# Fitting a nanobody to a plectin/eS10 domain

The surface this nanobody covers is a patch of beta strands, set with valines and tyrosines and bordered by helices and loops carrying several glutamates. It belongs to a eukaryotic plectin/eS10 N-terminal domain-containing protein.

Target sequence: MPKEDRDKIHRYLFQEGVVVAKKDFNQPKHEEIDTKNLYVIKALQSLTSKGYVKTQFSWQYYYYTLTEAGVEYLRDYLHLPEHIVPGTYMQDRSATVRPQRRY

Starting nanobody: EVQLLESGGGEVQPGGSLRLSCAASGFTVSSHAISWYRQAPGKQREWVSVIARGGVTVYAESVKGRFTISRDNAKNTLYLQMSSLRAEDTAVYYCAKFGVSREFFGFYWGQGTLVTVKP

Structure prediction before any mutation:
Amino acid sequence: MPKEDRDKIHRYLFQEGVVVAKKDFNQPKHEEIDTKNLYVIKALQSLTSKGYVKTQFSWQYYYYTLTEAGVEYLRDYLHLPEHIVPGTYMQDRSATVRPQRRY
Amino acid sequence: EVQLLESGGGEVQPGGSLRLSCAASGFTVSSHAISWYRQAPGKQREWVSVIARGGVTVYAESVKGRFTISRDNAKNTLYLQMSSLRAEDTAVYYCAKFGVSREFFGFYWGQGTLVTVKP
């Protein structure tokens, strides 16, 4: 999958800690992440196999939750400083000192 | 500060219905995935249902077709409508929001509300 799409999925997962995805190959886009639904499922499947995500599946839906190891992995992937965590990252986006927007 | 307050538990006969509520503060329920979990005596806490930010609902196989998760954004409250209750549904029910901070990793939980299904 393209790097841009992987980055979108990883940013969303770091921010929210949870992803819900329908097991539906006919769904062209994920409902909350601007990328293909298949890319979301495949990326989260890979992270689960590495111990960065916990997966629960029921009734055609995946419920993914981030693990503690997954937080550290995503921080490195996103090139974020050690003091940035999901909540802190959101708060920093409101300050004029840090002009970049989150989502 | 994130707080979750469950209510609506009680005793009910098999086949009966209950509606659980979870009043949330410190965050907006429509902006996050919010879940119900339950823990029966002597068992591990287990996932029951989730409502995603976008409103998609997902259920554990054991409750599918009997439970309905919903939210009221104006009241910042999560609900679990339970029907066709069975003895195995007896548990303390918790609502949960996932969070990560410098001092916290995992779910914020409420105090729980007890549901007892008696023959």

All structures and binding changes here are computed predictions, not measurements. Numbering runs sequentially along each chain, without an antibody scheme. Each mutant changes the running best, initially the starting nanobody.

## Arg53→Phe/Phe105→Val

In the binder's CDR2 loop, Arg53 makes a salt bridge with target Glu16 and a backbone hydrogen bond to Glu32. In CDR3, Phe105 rests against target Leu66, Thr67, Glu68 and Val71. The predicted verdict on Arg53→Phe/Phe105→Val is strongly detrimental. No reliable binding geometry emerges, and either the lost charge pair or the reduced packing could be responsible.

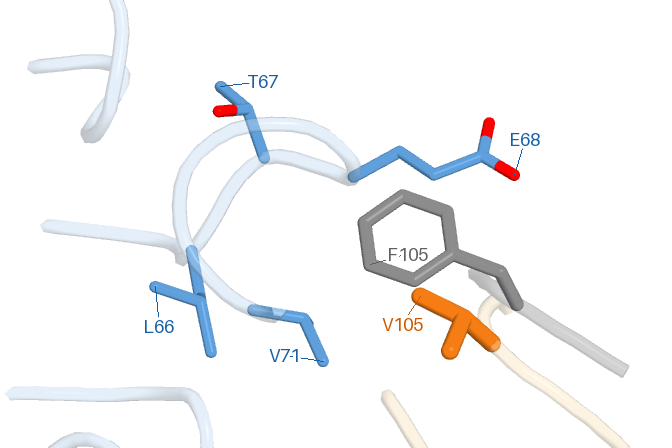
Phe105→Val near target Leu66, Thr67, Glu68 and Val71, with the old side chain gray, the new orange and target residues blue. These views use one predicted model apiece and draw its polar contacts as dashes; the text counts only contacts that most of the models share.

## Phe107→Trp

Phe107, in CDR3, only grazes target Tyr63 and Thr65. The Phe107→Trp mutant is a stronger predicted binder and becomes the running best. Tryptophan settles against target Val18 and Thr65, the nanobody shifts, and its framework Tyr37 gains a hydrogen bond to target Tyr63. The larger ring probably covers the strands more fully.

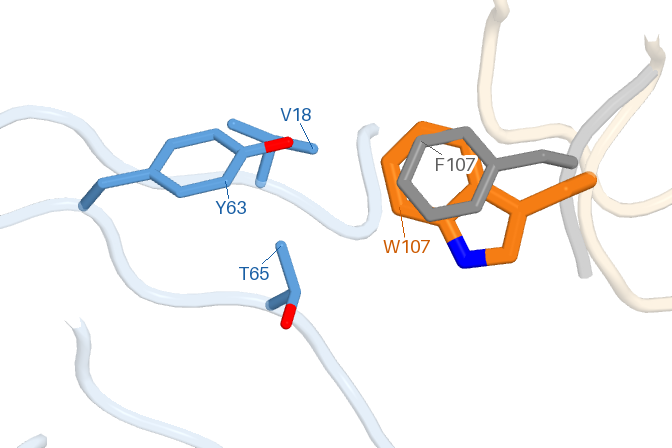
Phe107→Trp beside target Val18, Tyr63 and Thr65.

## Arg102→Gly

CDR3's Arg102 brushes target His83. The computed effect of Arg102→Gly is negligible, so the running best stands. Glycine keeps the same faint contact, suggesting that the long side chain contributes little.

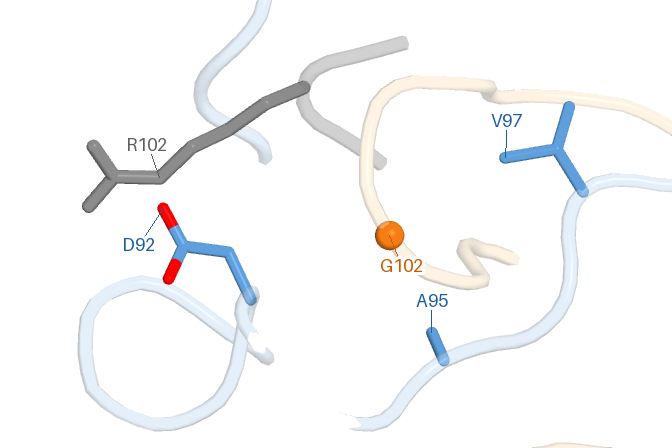
Arg102→Gly with target Asp92, Ala95 and Val97.

## Gly26→Thr/Phe98→Ile

Gly26, in CDR1, has no consistent partner, while CDR3's Phe98 lies against target Glu16, Gly17, Leu66 and Val71. In mutant Gly26→Thr/Phe98→Ile, predicted binding is greatly diminished. The nanobody cannot be placed with confidence. Isoleucine may underfill the ring's space, though replacing glycine could also strain CDR1.

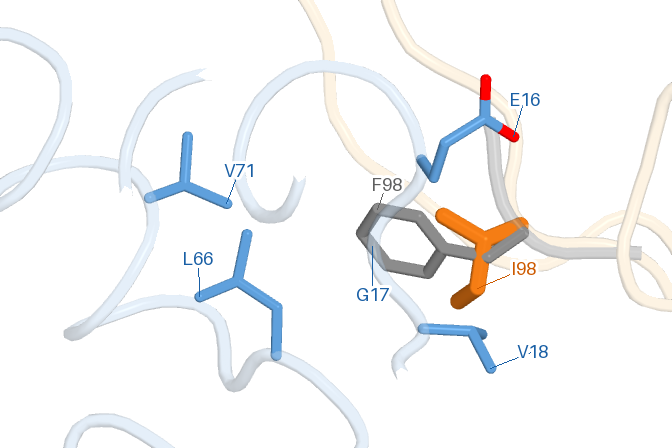
Phe98→Ile among target Glu16, Gly17, Leu66 and Val71.

## Arg102→Tyr

Binder Arg102 still just reaches target His83. Grafting Arg102→Tyr onto the running best leaves its modelled grip about the same, and the change is not kept. Tyrosine skims target Ile84 instead, apparently burying too little of its ring to matter.

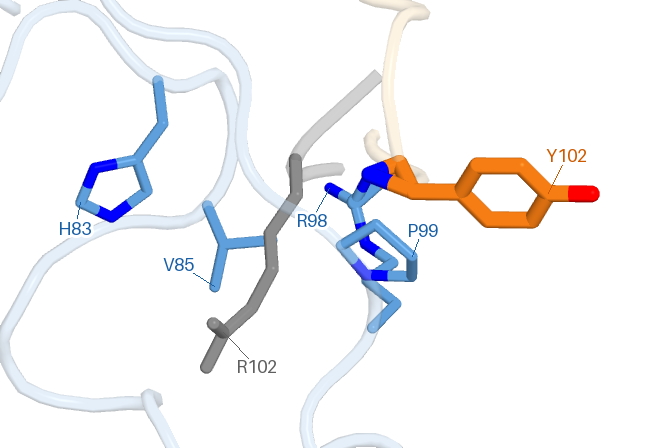
Arg102→Tyr with target His83, Val85, Arg98 and Pro99.

## Gly54→Ala/Arg102→Glu

CDR2's Gly54 makes a backbone hydrogen bond to target Glu32, and binder Arg102 grazes target His83. Here's what Gly54→Ala/Arg102→Glu does: it raises predicted affinity, and both changes carry forward.

Alanine keeps the hydrogen bond and adds packing against target Glu32, while the new glutamate only brushes target His83 and Ile84. The added methyl group is a plausible explanation, but this pair does not isolate it.

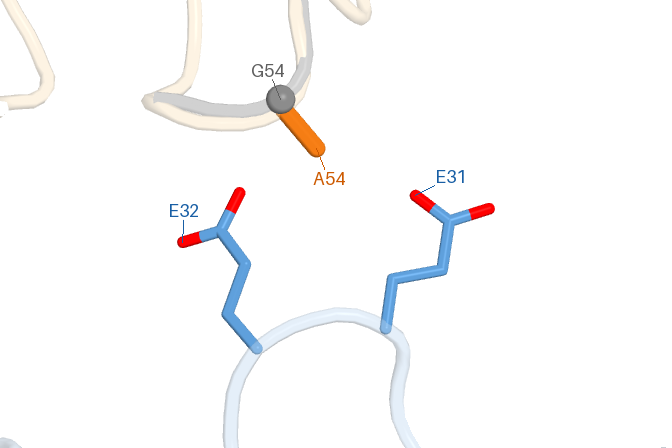
Gly54→Ala beside target Glu31 and Glu32.

## Val58→His/Phe104→Met

Val58, in CDR2, leans on target Tyr61, and Phe104, in CDR3, on target Tyr89. Val58→His/Phe104→Met is predicted to be highly detrimental. No dependable arrangement results. Polar histidine may fit valine's spot poorly, or flexible methionine may be an inadequate substitute for a flat ring.

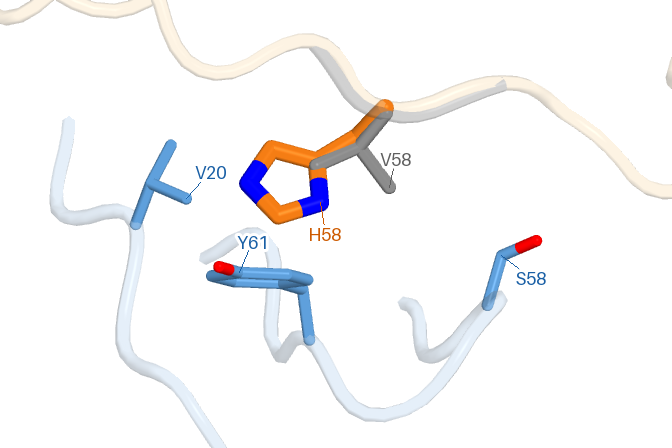
Val58→His near target Val20, Ser58 and Tyr61.

## Ala52→Met

CDR2's Ala52 sits against target Val20. As a variant of the running best, Ala52→Met is expected to be a much weaker binder. Its placement is uncertain. Both side chains are nonpolar, so size is the likely problem: methionine may not fit where a methyl group does.

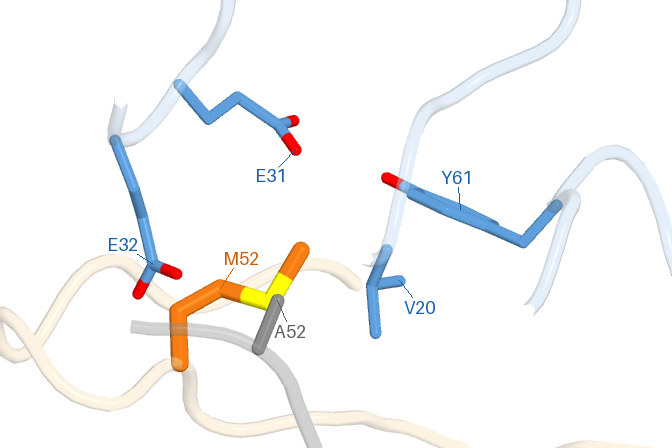
Ala52→Met among target Val20, Glu31, Glu32 and Tyr61.

## Val56→Trp/Trp107→Tyr

Val56, in CDR2, contacts target Tyr61. Binder Trp107 covers target Val18 and Thr65, and its backbone hydrogen-bonds to that of target Tyr89. The computed effect of Val56→Trp/Trp107→Tyr is very unfavorable. With no trustworthy complex to inspect, crowding at position 56 and reduced coverage at 107 both remain possible.

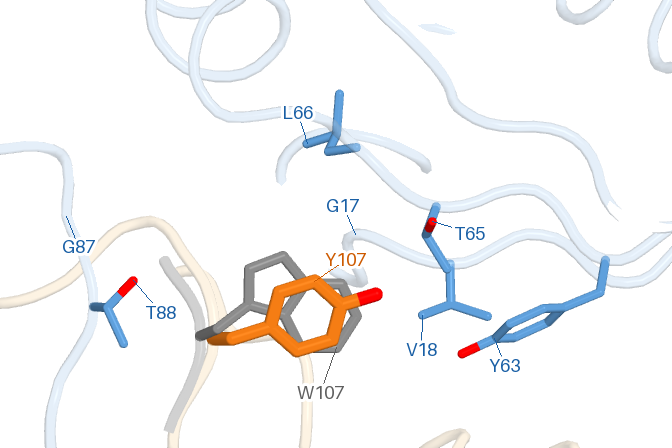
Trp107→Tyr near target Val18, Tyr63 and Thr65.

## Phe98→Pro/Glu102→Met

Binder Phe98 nestles against target Glu16, Gly17, Leu66 and Val71, while binder Glu102 skims target His83 and Ile84. In mutant Phe98→Pro/Glu102→Met, modelled binding falls sharply. The nanobody shifts, and proline retains target Glu16 and Gly17 but loses Leu66 and Val71. Methionine keeps glutamate's light contacts, making the lost hydrophobic packing the likelier cause.

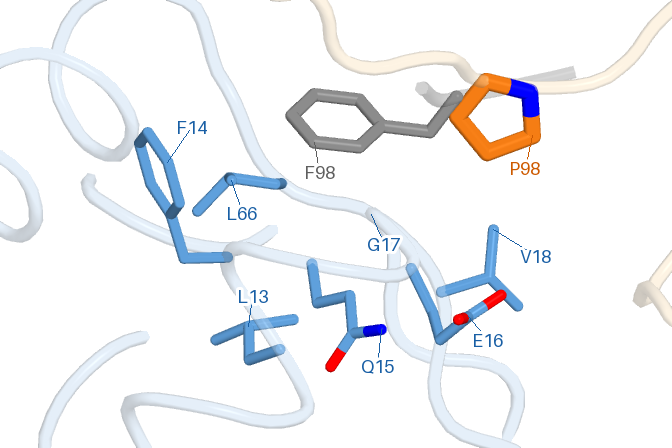
Phe98→Pro with target Glu16, Gly17, Val18 and Leu66.

## Phe98→Arg

Here binder Phe98, which spans from target Glu16 and Gly17 to Leu66 and Val71, changes alone. Grafting Phe98→Arg onto the running best greatly loosens its predicted grip. No clear binding mode appears. Although arginine could in principle pair with the glutamate, its charge probably suits the leucine and valine poorly.

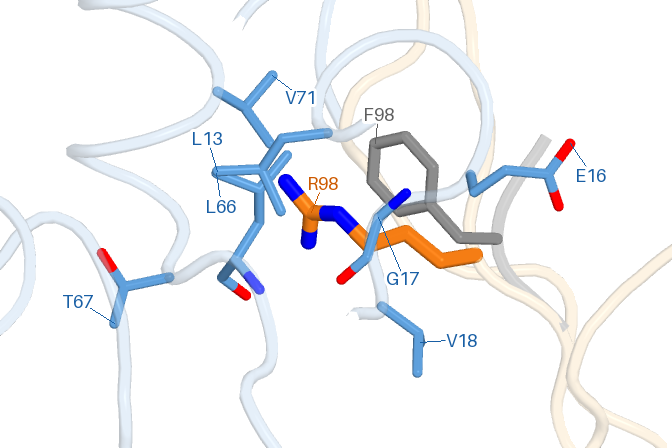
Phe98→Arg among target Glu16, Gly17, Leu66 and Val71.

## Arg53→Pro/Glu102→Asp

Binder Arg53 lies on target Tyr12, alongside its salt bridge to Glu16 and backbone bond to Glu32. Binder Glu102 lightly meets target His83 and Ile84. Arg53→Pro/Glu102→Asp lowers predicted affinity steeply, leaving the complex poorly defined. Proline has neither a positive charge nor a backbone NH, which plausibly matters more than shortening a peripheral side chain.

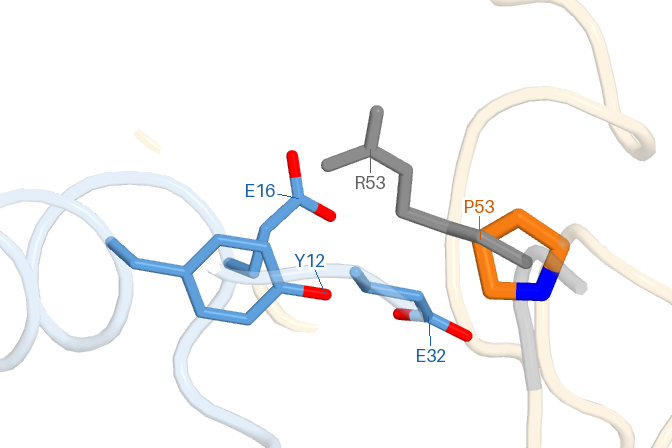
Arg53→Pro beside target Tyr12, Glu16 and Glu32.

## Val56→Thr/Phe105→Val

Binder Val56 rests on target Tyr61. Binder Phe105 now contacts target Phe14, Val71, Arg75 and Pro86, with backbone hydrogen bonds to Val85 and Gly87. The predicted verdict on Val56→Thr/Phe105→Val is beneficial, making this the running best.

The nanobody shifts, and its Val105 retains only target Val71. Threonine, shaped much like valine, keeps target Tyr61 and adds a hydrogen bond to Glu31, which may explain the gain. Phe105→Val also featured in the first mutant, so suspicion there falls on Arg53→Phe, although the backgrounds differ.

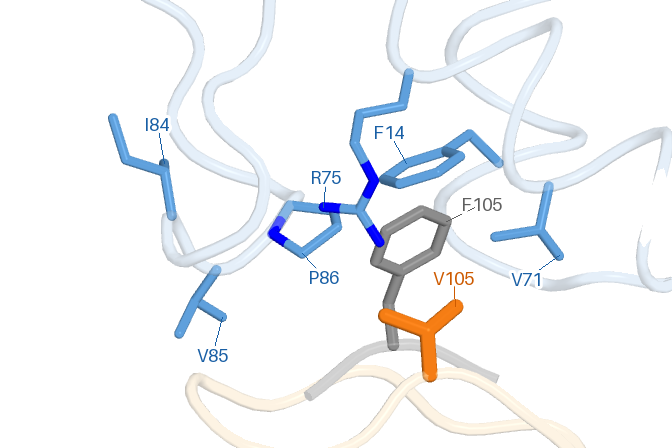
Phe105→Val with target Phe14, Val71, Arg75 and Pro86.

## Thr56→Tyr/Trp107→Ala

Binder Thr56 engages target Glu31 and Tyr61, while binder Trp107 lies across target Val18 and Thr65. The Thr56→Tyr/Trp107→Ala mutant is a far weaker predicted binder. It finds no convincing position on the target. Tyrosine may be too bulky for threonine's site, and alanine too small to replace the tryptophan ring.

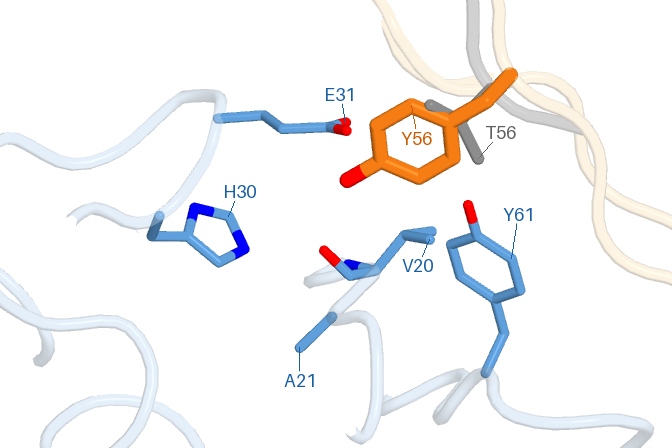
Thr56→Tyr near target Val20, Glu31 and Tyr61.

## Val100→Trp

CDR3's Val100 touches target Phe14 and Pro86. The computed effect of Val100→Trp is essentially null, and valine stays. Tryptophan keeps target Pro86 and trades Phe14 for Val85, apparently an even exchange.

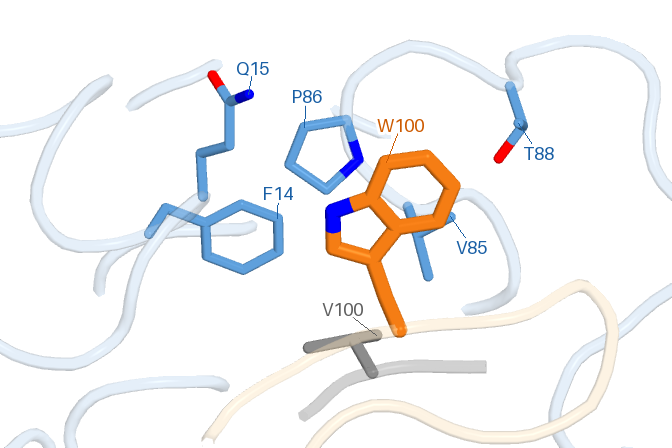
Val100→Trp beside target Phe14, Val85 and Pro86.

## Glu102→Arg

Binder Glu102 now rests against target Val85. In mutant Glu102→Arg, which restores the starting residue, predicted binding is roughly preserved, and the running best stands. Arginine grazes target His83 and Val85, while a shift brings binder Phe104 onto target Pro99 and binder Tyr108 onto target Gln100. This indifference to charge suggests that Gly54→Ala drove the earlier paired gain.

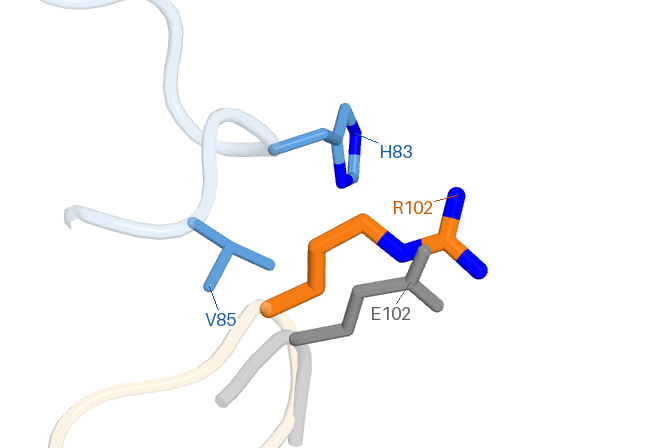
Glu102→Arg near target His83 and Val85.

## Gly54→Ala/Val56→Thr/Arg102→Glu/Phe105→Val/Phe107→Trp

The overall best design carries these five changes. It is predicted to bind far better than the start, with moderate confidence in the modelled interface.

Final nanobody: EVQLLESGGGEVQPGGSLRLSCAASGFTVSSHAISWYRQAPGKQREWVSVIARAGTTVYAESVKGRFTISRDNAKNTLYLQMSSLRAEDTAVYYCAKFGVSEEFVGWYWGQGTLVTVKP

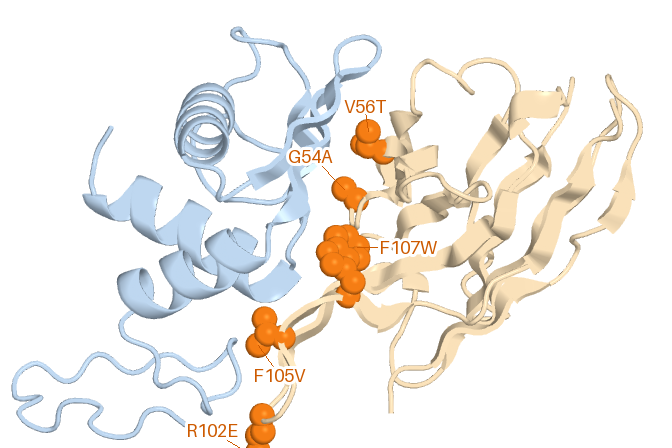
The final complex, with the target pale blue, the binder pale orange and side chains that differ from the start as orange spheres.

## What this target wants

The predictions favor aromatic residues at two CDR3 positions: Phe98 against target Leu66 and Val71, and Trp107 over target Val18 and Thr65. Framework Tyr37 and Trp47 support them by meeting target Tyr63. Elsewhere in CDR3, valine suffices at 105, position 100 accepts valine or tryptophan, and 102 tolerates either charge.

In CDR2, they favor Arg53 paired with target Glu16, surrounded by compact side chains: Ala52 on target Val20, Ala54 on target Glu32, Val58 on target Tyr61, and Thr56 hydrogen-bonded to target Glu31.

The clearest predicted liabilities in the binder are a long side chain at 52 and arginine at 98. Paired changes also caution, less directly, against bulky rings at 56 or 58, smaller residues at 98 or 107, and giving up Arg53.